The target is a bacterial ArsR family transcriptional regulator.

Target sequence: MQLDPVIHAPVRLQIVALLAAADEAEFGFVRDQVGVSDSVLSKHASALEGAGYVEIRKGYIGKRPRTWLKLSLQGRRAYTLHVAALQTIVARSGLTLAPE

Starting nanobody, numbered sequentially along the chain: QVQLVESGGGSVQAGGSLRLSCAASGNGVLYIFMGWFRQAPGKEREGVAALFLLTNIKYYADSVKGRFTVSLDNAKNTVYLQMNSLKPEDTALYYCAALVISEAGSEDSGGLQLYWGQGTQVTVSA

Predicted structure:
Amino acid sequence: MQLDPVIHAPVRLQIVALLAAADEAEFGFVRDQVGVSDSVLSKHASALEGAGYVEIRKGYIGKRPRTWLKLSLQGRRAYTLHVAALQTIVARSGLTLAPE
Amino acid sequence: QVQLVESGGGSVQAGGSLRLSCAASGNGVLYIFMGWFRQAPGKEREGVAALFLLTNIKYYADSVKGRFTVSLDNAKNTVYLQMNSLKPEDTALYYCAALVISEAGSEDSGGLQLYWGQGTQVTVSA
């Protein structure tokens, strides 16, 4: 198993992990949970979209523009494999435990 | 660059409780895994309880399930181990460990770094 270099960047990994726990998340919520600026989030979300891992949906609530982020099927698979690779690294370090 | 500071060890009678703490400090890192390991004299180090932070999944050794609880205070980057119903067999040096990703880390390791605390002694008398 190998680490996915697009996912492994700290900010992008935080975005993907958050989206893996949610069906879809509004841009501002993701920004606040990850703790980055609008511009930093936009840059990393675009990189994830370019890799096919994140879908960006733009729309409105009333007249107010809104942006949503969602992990694609490809992104969810890539994240699952990335987590498995991290768990393998943990196991090789003598940190073998059974999940609950 | 990351430091792990353990506290809360000590001596207790069987059936007693202790709470271990591990405060993690360091800039520019993402914590992936934090947990507790122990080593008794003459034995290999073993995993006790841990959190995989990306999934919020908790892990426990079979020997401690139902007695020990691992938890995390995200605001303080502090992992706790609540140890209840302690047995003499739990006597060991308890280590905190953290696996982190650093932007400044080696590209050969994918930026992954494993840190260990110095350990805190837990002694459970019959």
């Amino acid at each position: 198993m190998q680490l996915d270099p697009v996912i492994h960047a700290p900010v992008r990994l935080q975005i993907v992990a958050l989206l893996a726990a949610a069906d879809e998340a509004e841009f501002g919520f993701v920004r606040d949970q990850v703790g980055v600026s609008d511009s930093v989030l936009s840059k990393h979300a675009s990189a994830l979209e370019g890799a096919g891992y994140v879908e960006i949906r733009k729309g409105y609530i009333g007249k107010r523009p809104r942006t949503w982020l969602k992990l694609s099927l490809q992104g969810r698979r890539a994240y699952t494999l990335h987590v498995a690779a991290l768990q393998t690294i943990v196991a090789r370090s003598g940190l073998t435990l059974a999940p609950e | 660059q990351v430091q792990l500071v353990e506290s809360g060890g000590g001596s207790v009678q069987a059936g007693g409780s202790l709470r271990l703490s591990c405060a993690a400090s360091g800039n520019g890192v993402l914590y992936i895994f934090m947990g507790w390991f122990r080593q008794a004299p003459g034995k290999e180090r073993e995993g006790v309880a841990a959190l995989f932070l990306l999934t919020n999944i908790k892990y426990y050794a079979d020997s401690v399930k139902g007695r020990f609880t691992v938890s995390l205070d995200n605001a303080k980057n502090t992992v706790y181990l609540q140890m209840n119903s302690l047995k003499p067999e739990d006597t060991a040096l308890y280590y905190c460990a953290a696996l982190v990703i650093s932007e400044a880390g080696s590209e050969d390791s994918g930026g992954l770094q494993l840190y260990w605390g110095q350990g805190t002694q837990v002694t459970v008398s019959a």

All structures and binding changes described here are computational predictions, not measurements.

## Candidate 1

Changing binder isoleucine 57 to threonine and isoleucine 101 to leucine is computed to be favorable, and both edits are carried forward. In CDR3, Leu101 keeps the packing against target His8 and Pro10 and adds Ala9. Position 57 in CDR2 only grazes target Pro99 with either side chain. Leucine's shape may fit this patch better, although neither edit is tested alone.

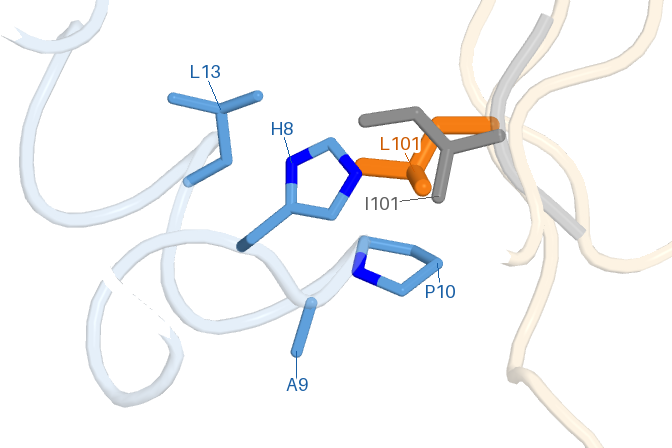
Isoleucine 101 to leucine, with the old side chain in gray, the new one in orange, and target His8, Ala9, Pro10 and Leu13 in blue. In every panel, a dashed line is a polar contact in that particular model; only those that persist from model to model count as bonds in the text.

## Candidate 2

Leucine 30 to tyrosine, phenylalanine 52 to tyrosine, tyrosine 59 to arginine and glycine 110 to glutamate together come out behind candidate 1 in the prediction. In CDR2, position 52 stops packing against target Val83, Leu86 and Gln87, and position 59 largely releases target Leu97 to Pro99. Binder Tyr30 loses target Pro10, and two backbone hydrogen bonds to the target's tail disappear. These losses probably outweigh gains such as binder Glu110 reaching target Leu3.

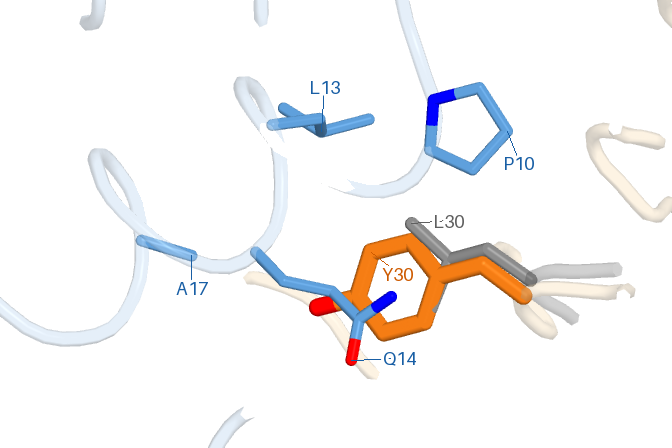
Leucine 30 to tyrosine, with target Pro10, Leu13, Gln14 and Ala17.

## Candidate 3

Leucine 30 to alanine with glutamate 103 to proline leaves predicted binding about unchanged, so candidate 1 stays. The shorter Ala30 in CDR1 keeps target Gln14 but gives up Pro10 and Leu13, while position 103 in CDR3 still rests against target Pro10. Binder Leu101 now reaches target Leu13, which may compensate.

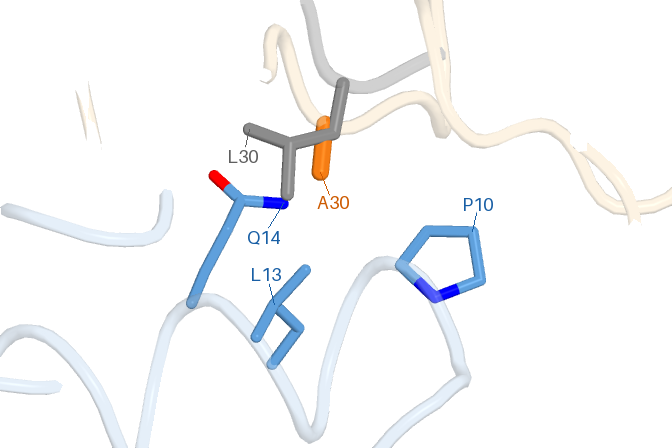
Leucine 30 to alanine, with target Pro10, Leu13 and Gln14.

## Candidate 4

The combination of phenylalanine 52 to glutamate, leucine 99 to phenylalanine, leucine 101 to proline and leucine 112 to tryptophan is computed to be strongly unfavorable. The binder cannot be placed reliably, so its new contacts are unknown. Previously, binder Phe52, Leu101 and Leu112 covered target His8 to Pro10 and the helix around Leu86. Charge, backbone constraint or extra bulk could each disrupt that packing.

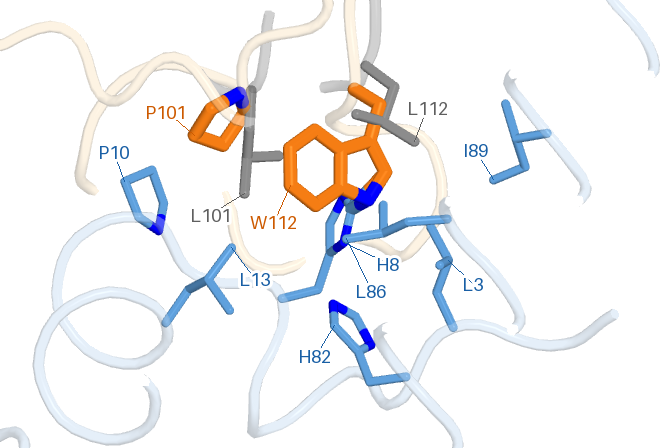
Leucine 112 to tryptophan and leucine 101 to proline, with target residues including His8, Pro10, Leu86 and Ile89.

## Candidate 5

With phenylalanine 52 to histidine and lysine 58 to histidine, the design falls far behind in the prediction. Binder Phe52 lay against target Val83, Leu86 and Gln87, whereas His52 only brushes Gln87. Binder position 58 keeps its backbone hydrogen bond with target Glu100, though binder Tyr60 loses one with target Ala98. The likelier cause is the smaller, more polar ring at 52 facing a largely hydrophobic helix surface.

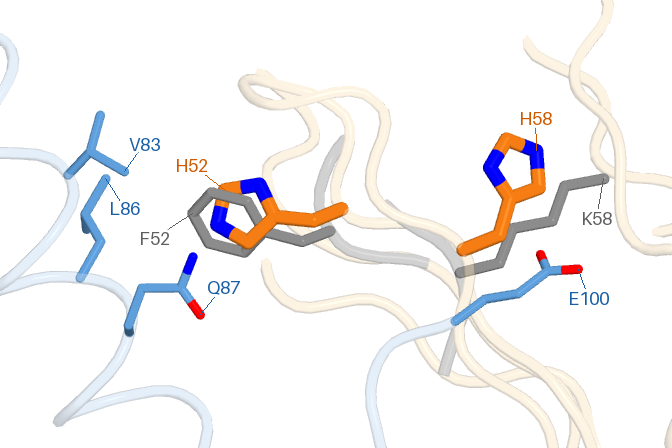
Phenylalanine 52 to histidine and lysine 58 to histidine, with target Val83, Leu86, Gln87 and Glu100.

## Candidate 6

Leucine 30 to alanine and glutamate 103 to alanine come out about level with candidate 1 in the prediction and are not kept. Both positions lose packing against target Pro10, and some contacts with the target's tail go too. In possible compensation, the backbone of binder Val29 hydrogen bonds to target Gln14, and binder Leu101 again takes over target Leu13.

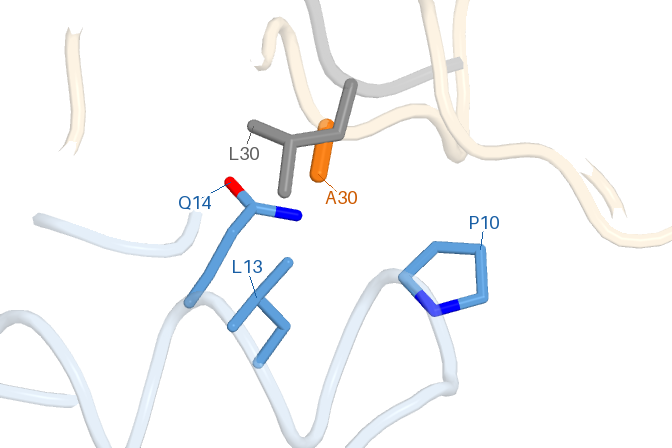
Leucine 30 to alanine, beside target Pro10, Leu13 and Gln14.

## Candidate 7

Pairing leucine 30 to alanine with leucine 114 to tyrosine comes out ahead in the prediction and gives the best design so far. In CDR3, Leu114 only skimmed target Ser93 and Leu95, whereas Tyr114 packs against Ser93 and hydrogen bonds to it. Binder Ala30 contacts target Pro10 and Gln14, and the gains at binder Val29 and Leu101 recur. Since the earlier Ala30 candidates were neutral, tyrosine plausibly supplies the advantage, but those candidates also altered position 103.

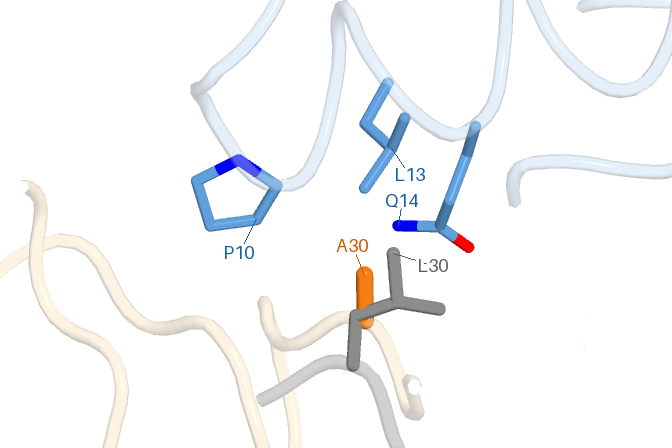
Leucine 30 to alanine, shown against target Pro10, Leu13 and Gln14.

## Candidate 8

Relative to candidate 7, alanine 30 to threonine with phenylalanine 33 to isoleucine is computed to be strongly unfavorable. Within CDR1, Thr30 adds hydrogen bonds to target Gln14 and the Pro10 backbone, and Ile33 retains target Val90. However, binder Val29 loses its bond to target Gln14, and binder Phe52 loses target Val90. These mixed changes do not readily explain so large a drop.

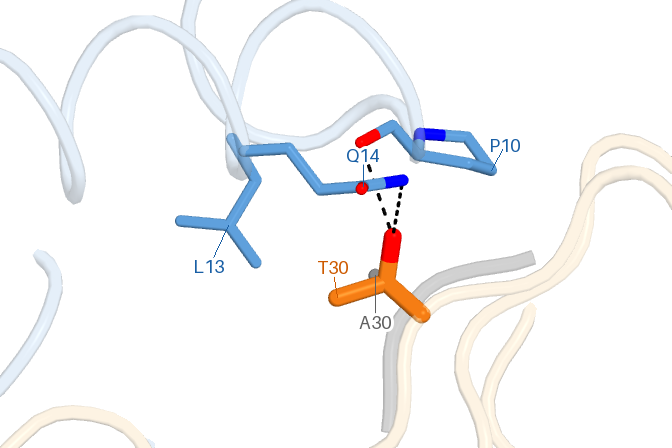
Alanine 30 to threonine, with target Pro10, Leu13 and Gln14.

## Candidate 9

Threonine 55 to phenylalanine and leucine 101 to threonine put the design far behind in the prediction. No dependable binding arrangement emerges. Threonine is probably too short and polar to replace binder Leu101 against target His8, Ala9, Pro10 and Leu13. A large ring at CDR2 position 55, previously in light contact with target Val83 and Gln87, may also interfere.

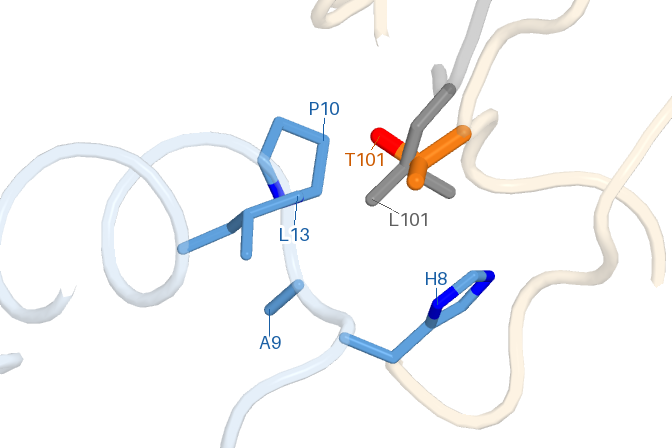
Leucine 101 to threonine, with target His8, Ala9, Pro10 and Leu13.

## Candidate 10

Alanine 30 to proline plus phenylalanine 52 to asparagine is computed to be very unfavorable. Binder Pro30 retains target Pro10 and Gln14, although neighboring binder Val29 loses its hydrogen bond. Binder Asn52 makes only glancing contact with target Val83 and Gln87, where phenylalanine also covered Leu86 and Val90. As with histidine, a smaller polar group appears to suit this helix poorly.

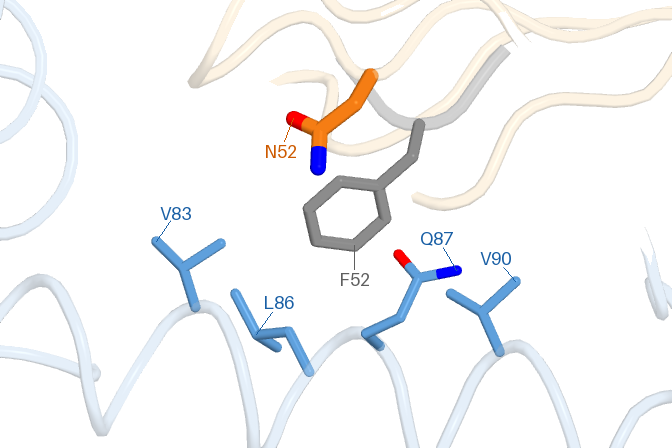
Phenylalanine 52 to asparagine, with target Val83, Leu86, Gln87 and Val90.

## Candidate 11

The CDR3 edits serine 102 to histidine and leucine 112 to alanine come out far behind in the prediction. Position 102 remains at the fringe of target Pro10. Binder Leu112 spanned target His8, Leu86 and Ile89, but alanine holds no consistent contact, and binder Ala30 also loses target Gln14. Removing the hydrophobic bridge between two target segments is the more plausible cause.

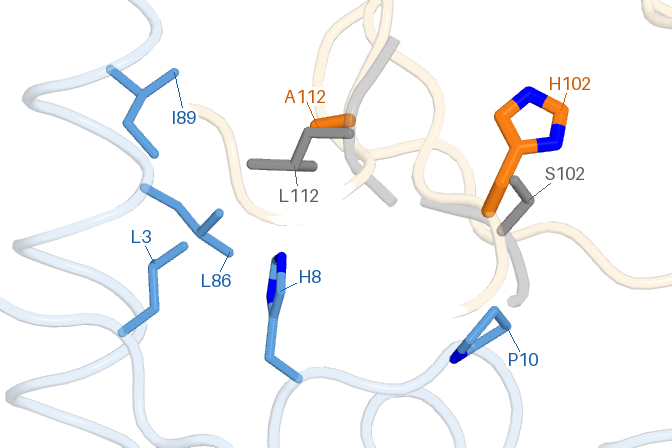
Leucine 112 to alanine and serine 102 to histidine, with target Leu3, His8, Pro10, Leu86 and Ile89.

## Candidate 12

Together, valine 29 to leucine, alanine 30 to glutamate, alanine 50 to glutamine and serine 109 to tyrosine are computed to be strongly unfavorable. Binder Leu29 lacks the backbone bond to target Gln14, and position 109 stays unengaged. Yet binder Glu30 adds target Leu13, and Gln50 in CDR2 hydrogen bonds to target Leu95, Thr96 and Leu97. The contacts leave the result unexplained, though burying polar groups may carry a cost.

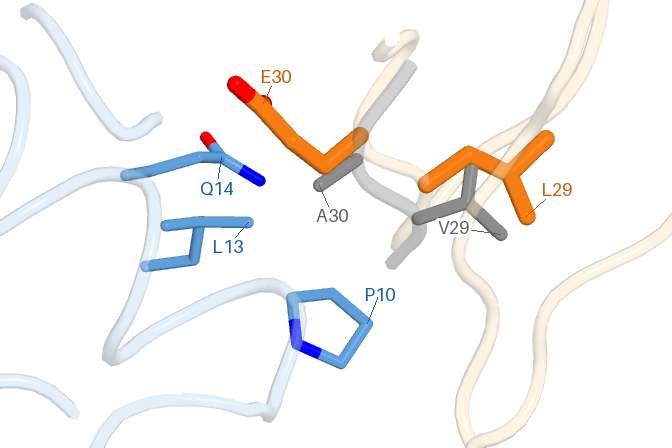
Alanine 30 to glutamate and valine 29 to leucine, with target Pro10, Leu13 and Gln14.

## Candidate 13

A design carrying phenylalanine 52 to isoleucine, tyrosine 59 to glycine, leucine 99 to glutamate and tyrosine 114 to phenylalanine lands far behind in the prediction. Its placement is too uncertain to assign contacts. The edits remove the ring facing target Val83 to Val90, put a charge near target Ile89 and Val90, and delete a hydroxyl near target Ser93. Any of these could contribute.

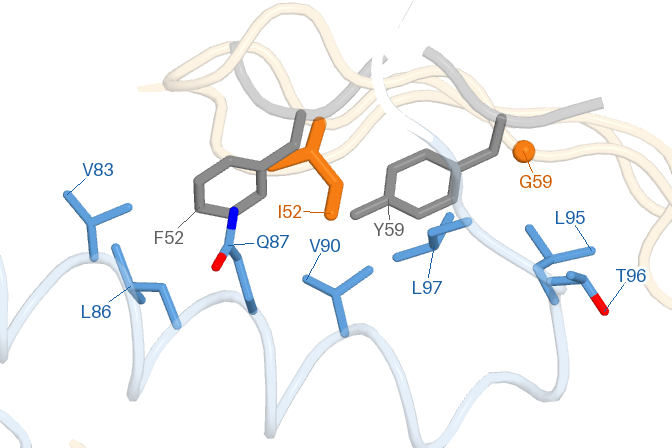
Phenylalanine 52 to isoleucine and tyrosine 59 to glycine, with target residues including Val83, Leu86, Val90 and Leu95.

## Candidate 14

Alanine 30 to valine, phenylalanine 33 to histidine, phenylalanine 52 to leucine and tyrosine 114 to phenylalanine are jointly computed to be highly unfavorable. Binder positions 30 and 33 keep their partners, but Leu52 retains only target Gln87. The hydrogen bonds from binder positions 114 and 29 to target Ser93 and Gln14 also vanish. Hydrophobicity alone may be insufficient at 52, although the accompanying edits blur that inference.

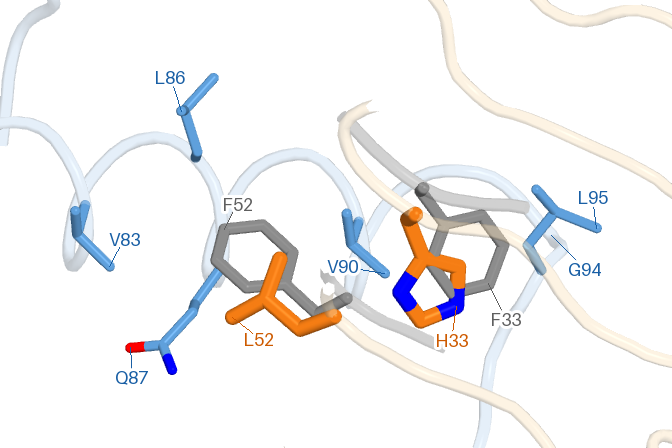
Phenylalanine 52 to leucine and phenylalanine 33 to histidine, with target residues including Val83, Leu86, Gln87 and Val90.

## Candidate 15

Phenylalanine 33 to leucine, serine 102 to valine, glutamate 103 to proline and glycine 111 to glutamate come out ahead of candidate 7 in the prediction, and all are carried forward. Binder Leu33 keeps target Val90 and adds Leu97, while the edited CDR3 positions show no change in their own contacts.

Elsewhere, binder Glu107 forms a salt bridge with target Lys43 and packs against target His44, and binder Thr55 hydrogen bonds to target Gln87. Binder Ile32 and Tyr114 lose their packing against target Leu86 and Ser93, respectively. The edits may shape CDR3 so that it reaches another helix, but none can be credited individually.

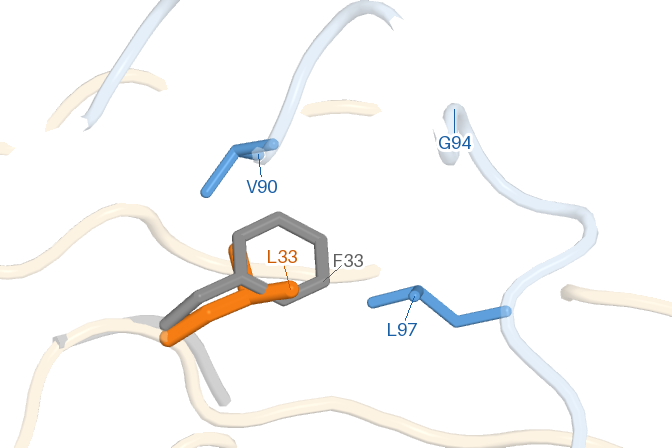
Phenylalanine 33 to leucine, with target Val90, Gly94 and Leu97.

## Candidate 16

Against candidate 15, glycine 28 to alanine with leucine 112 to alanine is computed to be unfavorable. Position 28 in CDR1 only grazes target Pro10 either way. Shortening binder Leu112 removes its packing against target His8 and Leu86. Binder Ile32 regains target Leu86, apparently without making up for the loss.

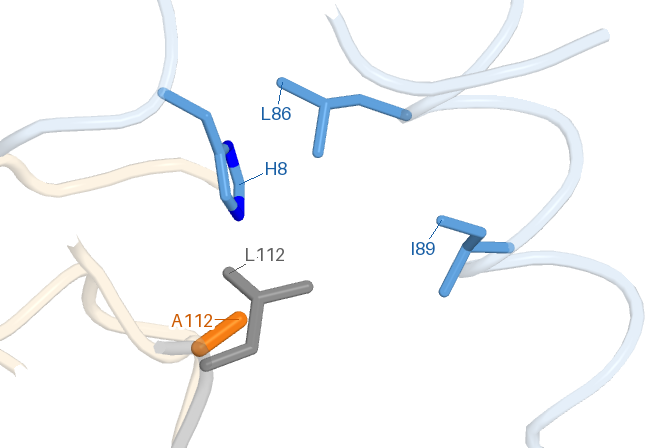
Leucine 112 to alanine, with target His8, Leu86 and Ile89.

## Candidate 17

Glycine 110 to alanine and leucine 112 to isoleucine come out far behind the best design so far in the prediction. Binder Ala110 touches target His8 but loses the backbone hydrogen bond, and binder Ile112 merely brushes target Leu86 and Ile89. Binder Glu107 and Asp108 also lose some of their contacts with target Arg12, Lys43 and His44. The loop may depend on glycine's flexibility, leucine's shape or both.

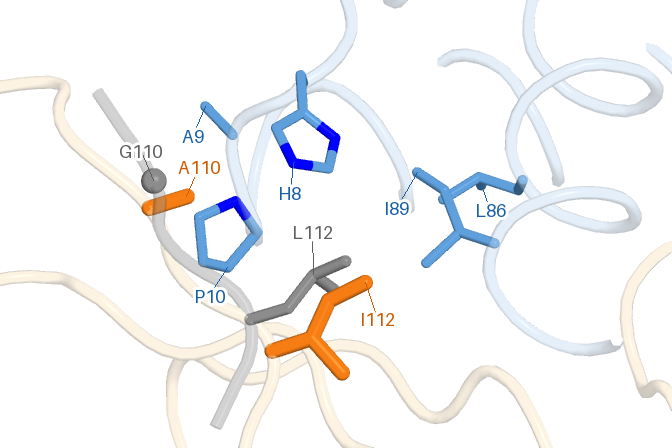
Leucine 112 to isoleucine and glycine 110 to alanine, with target His8, Ala9, Pro10, Leu86 and Ile89.

## Candidate 18

Combining alanine 30 to valine with leucine 101 to lysine is computed to be strongly unfavorable. The complex has no trustworthy geometry. Lysine would bring a charge to the largely nonpolar patch of target His8, Ala9, Pro10 and Leu13, a likely problem, although an effect of valine near target Gln14 cannot be excluded.

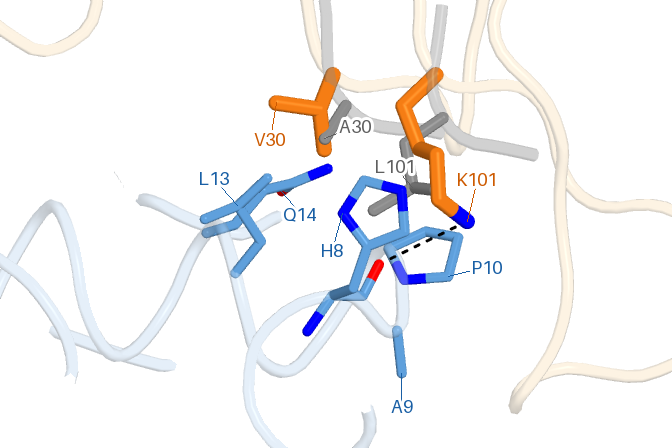
Leucine 101 to lysine and alanine 30 to valine, with target His8, Ala9, Pro10, Leu13 and Gln14.

## Candidate 19

With valine 29 to tyrosine, leucine 54 to valine, leucine 101 to asparagine and glutamate 107 to glutamine, the design trails far behind in the prediction. Binder Asn101 hydrogen bonds to target His8 but abandons Ala9, Pro10 and Leu13. Neutral Gln107 loses the salt bridge to target Lys43, and binder positions 29, 55 and 110 lose their hydrogen bonds. Added packing of binder Val54 against target Tyr79 seems too little to offset this.

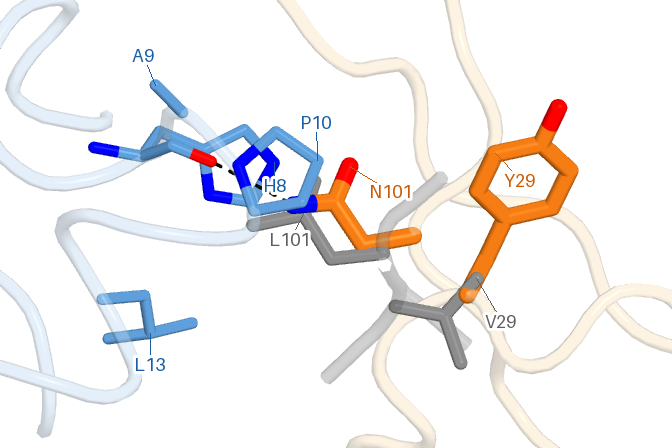
Leucine 101 to asparagine and valine 29 to tyrosine, with target His8, Ala9, Pro10 and Leu13.

## Final design and target preferences

Candidate 15 is the best overall, with a confidently modelled interface and predicted binding far ahead of the starting nanobody. Its new residues are Ala30, Leu33, Thr57, Leu101, Val102, Pro103, Glu111 and Tyr114.

Final sequence: QVQLVESGGGSVQAGGSLRLSCAASGNGVAYILMGWFRQAPGKEREGVAALFLLTNTKYYADSVKGRFTVSLDNAKNTVYLQMNSLKPEDTALYYCAALVLVPAGSEDSGELQYYWGQGTQVTVSA

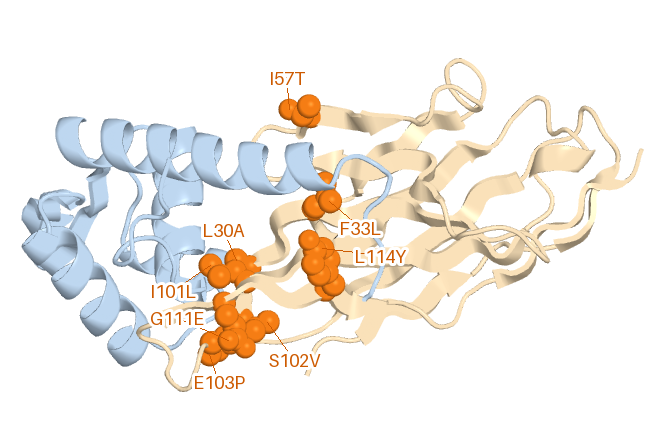
The final complex, with the target in pale blue, the binder in pale orange and side chains that differ from the start as orange spheres.

The predictions favor a hydrophobic core built from three binder residues. Phe52 covers target Val83, Leu86, Gln87 and Val90; Leu101 covers target His8, Ala9, Pro10 and Leu13; and Leu112 bridges target His8 and Leu86. Binder Leu33 and the aromatic Phe37, Tyr59, Tyr114 and Trp116 extend the packing along the target's tail, from Leu95 to Pro99.

Around this core, the favored binder has acidic Glu107 and Asp108 facing target Lys43 and Arg12, Gly110 bonding to the backbone of target His8, and Thr55 bonding to target Gln87. Alanine suffices at binder position 30, beside the backbone bond from Val29 to target Gln14, and position 103 appears tolerant.

The predictions disfavor replacing binder Phe52, even with another ring, putting proline or a polar or charged residue at 101, and shrinking or reshaping Leu112, although all of this is inferred from combined edits. Extra hydrogen bonds are no assurance of better predicted binding, particularly where they replace nonpolar packing.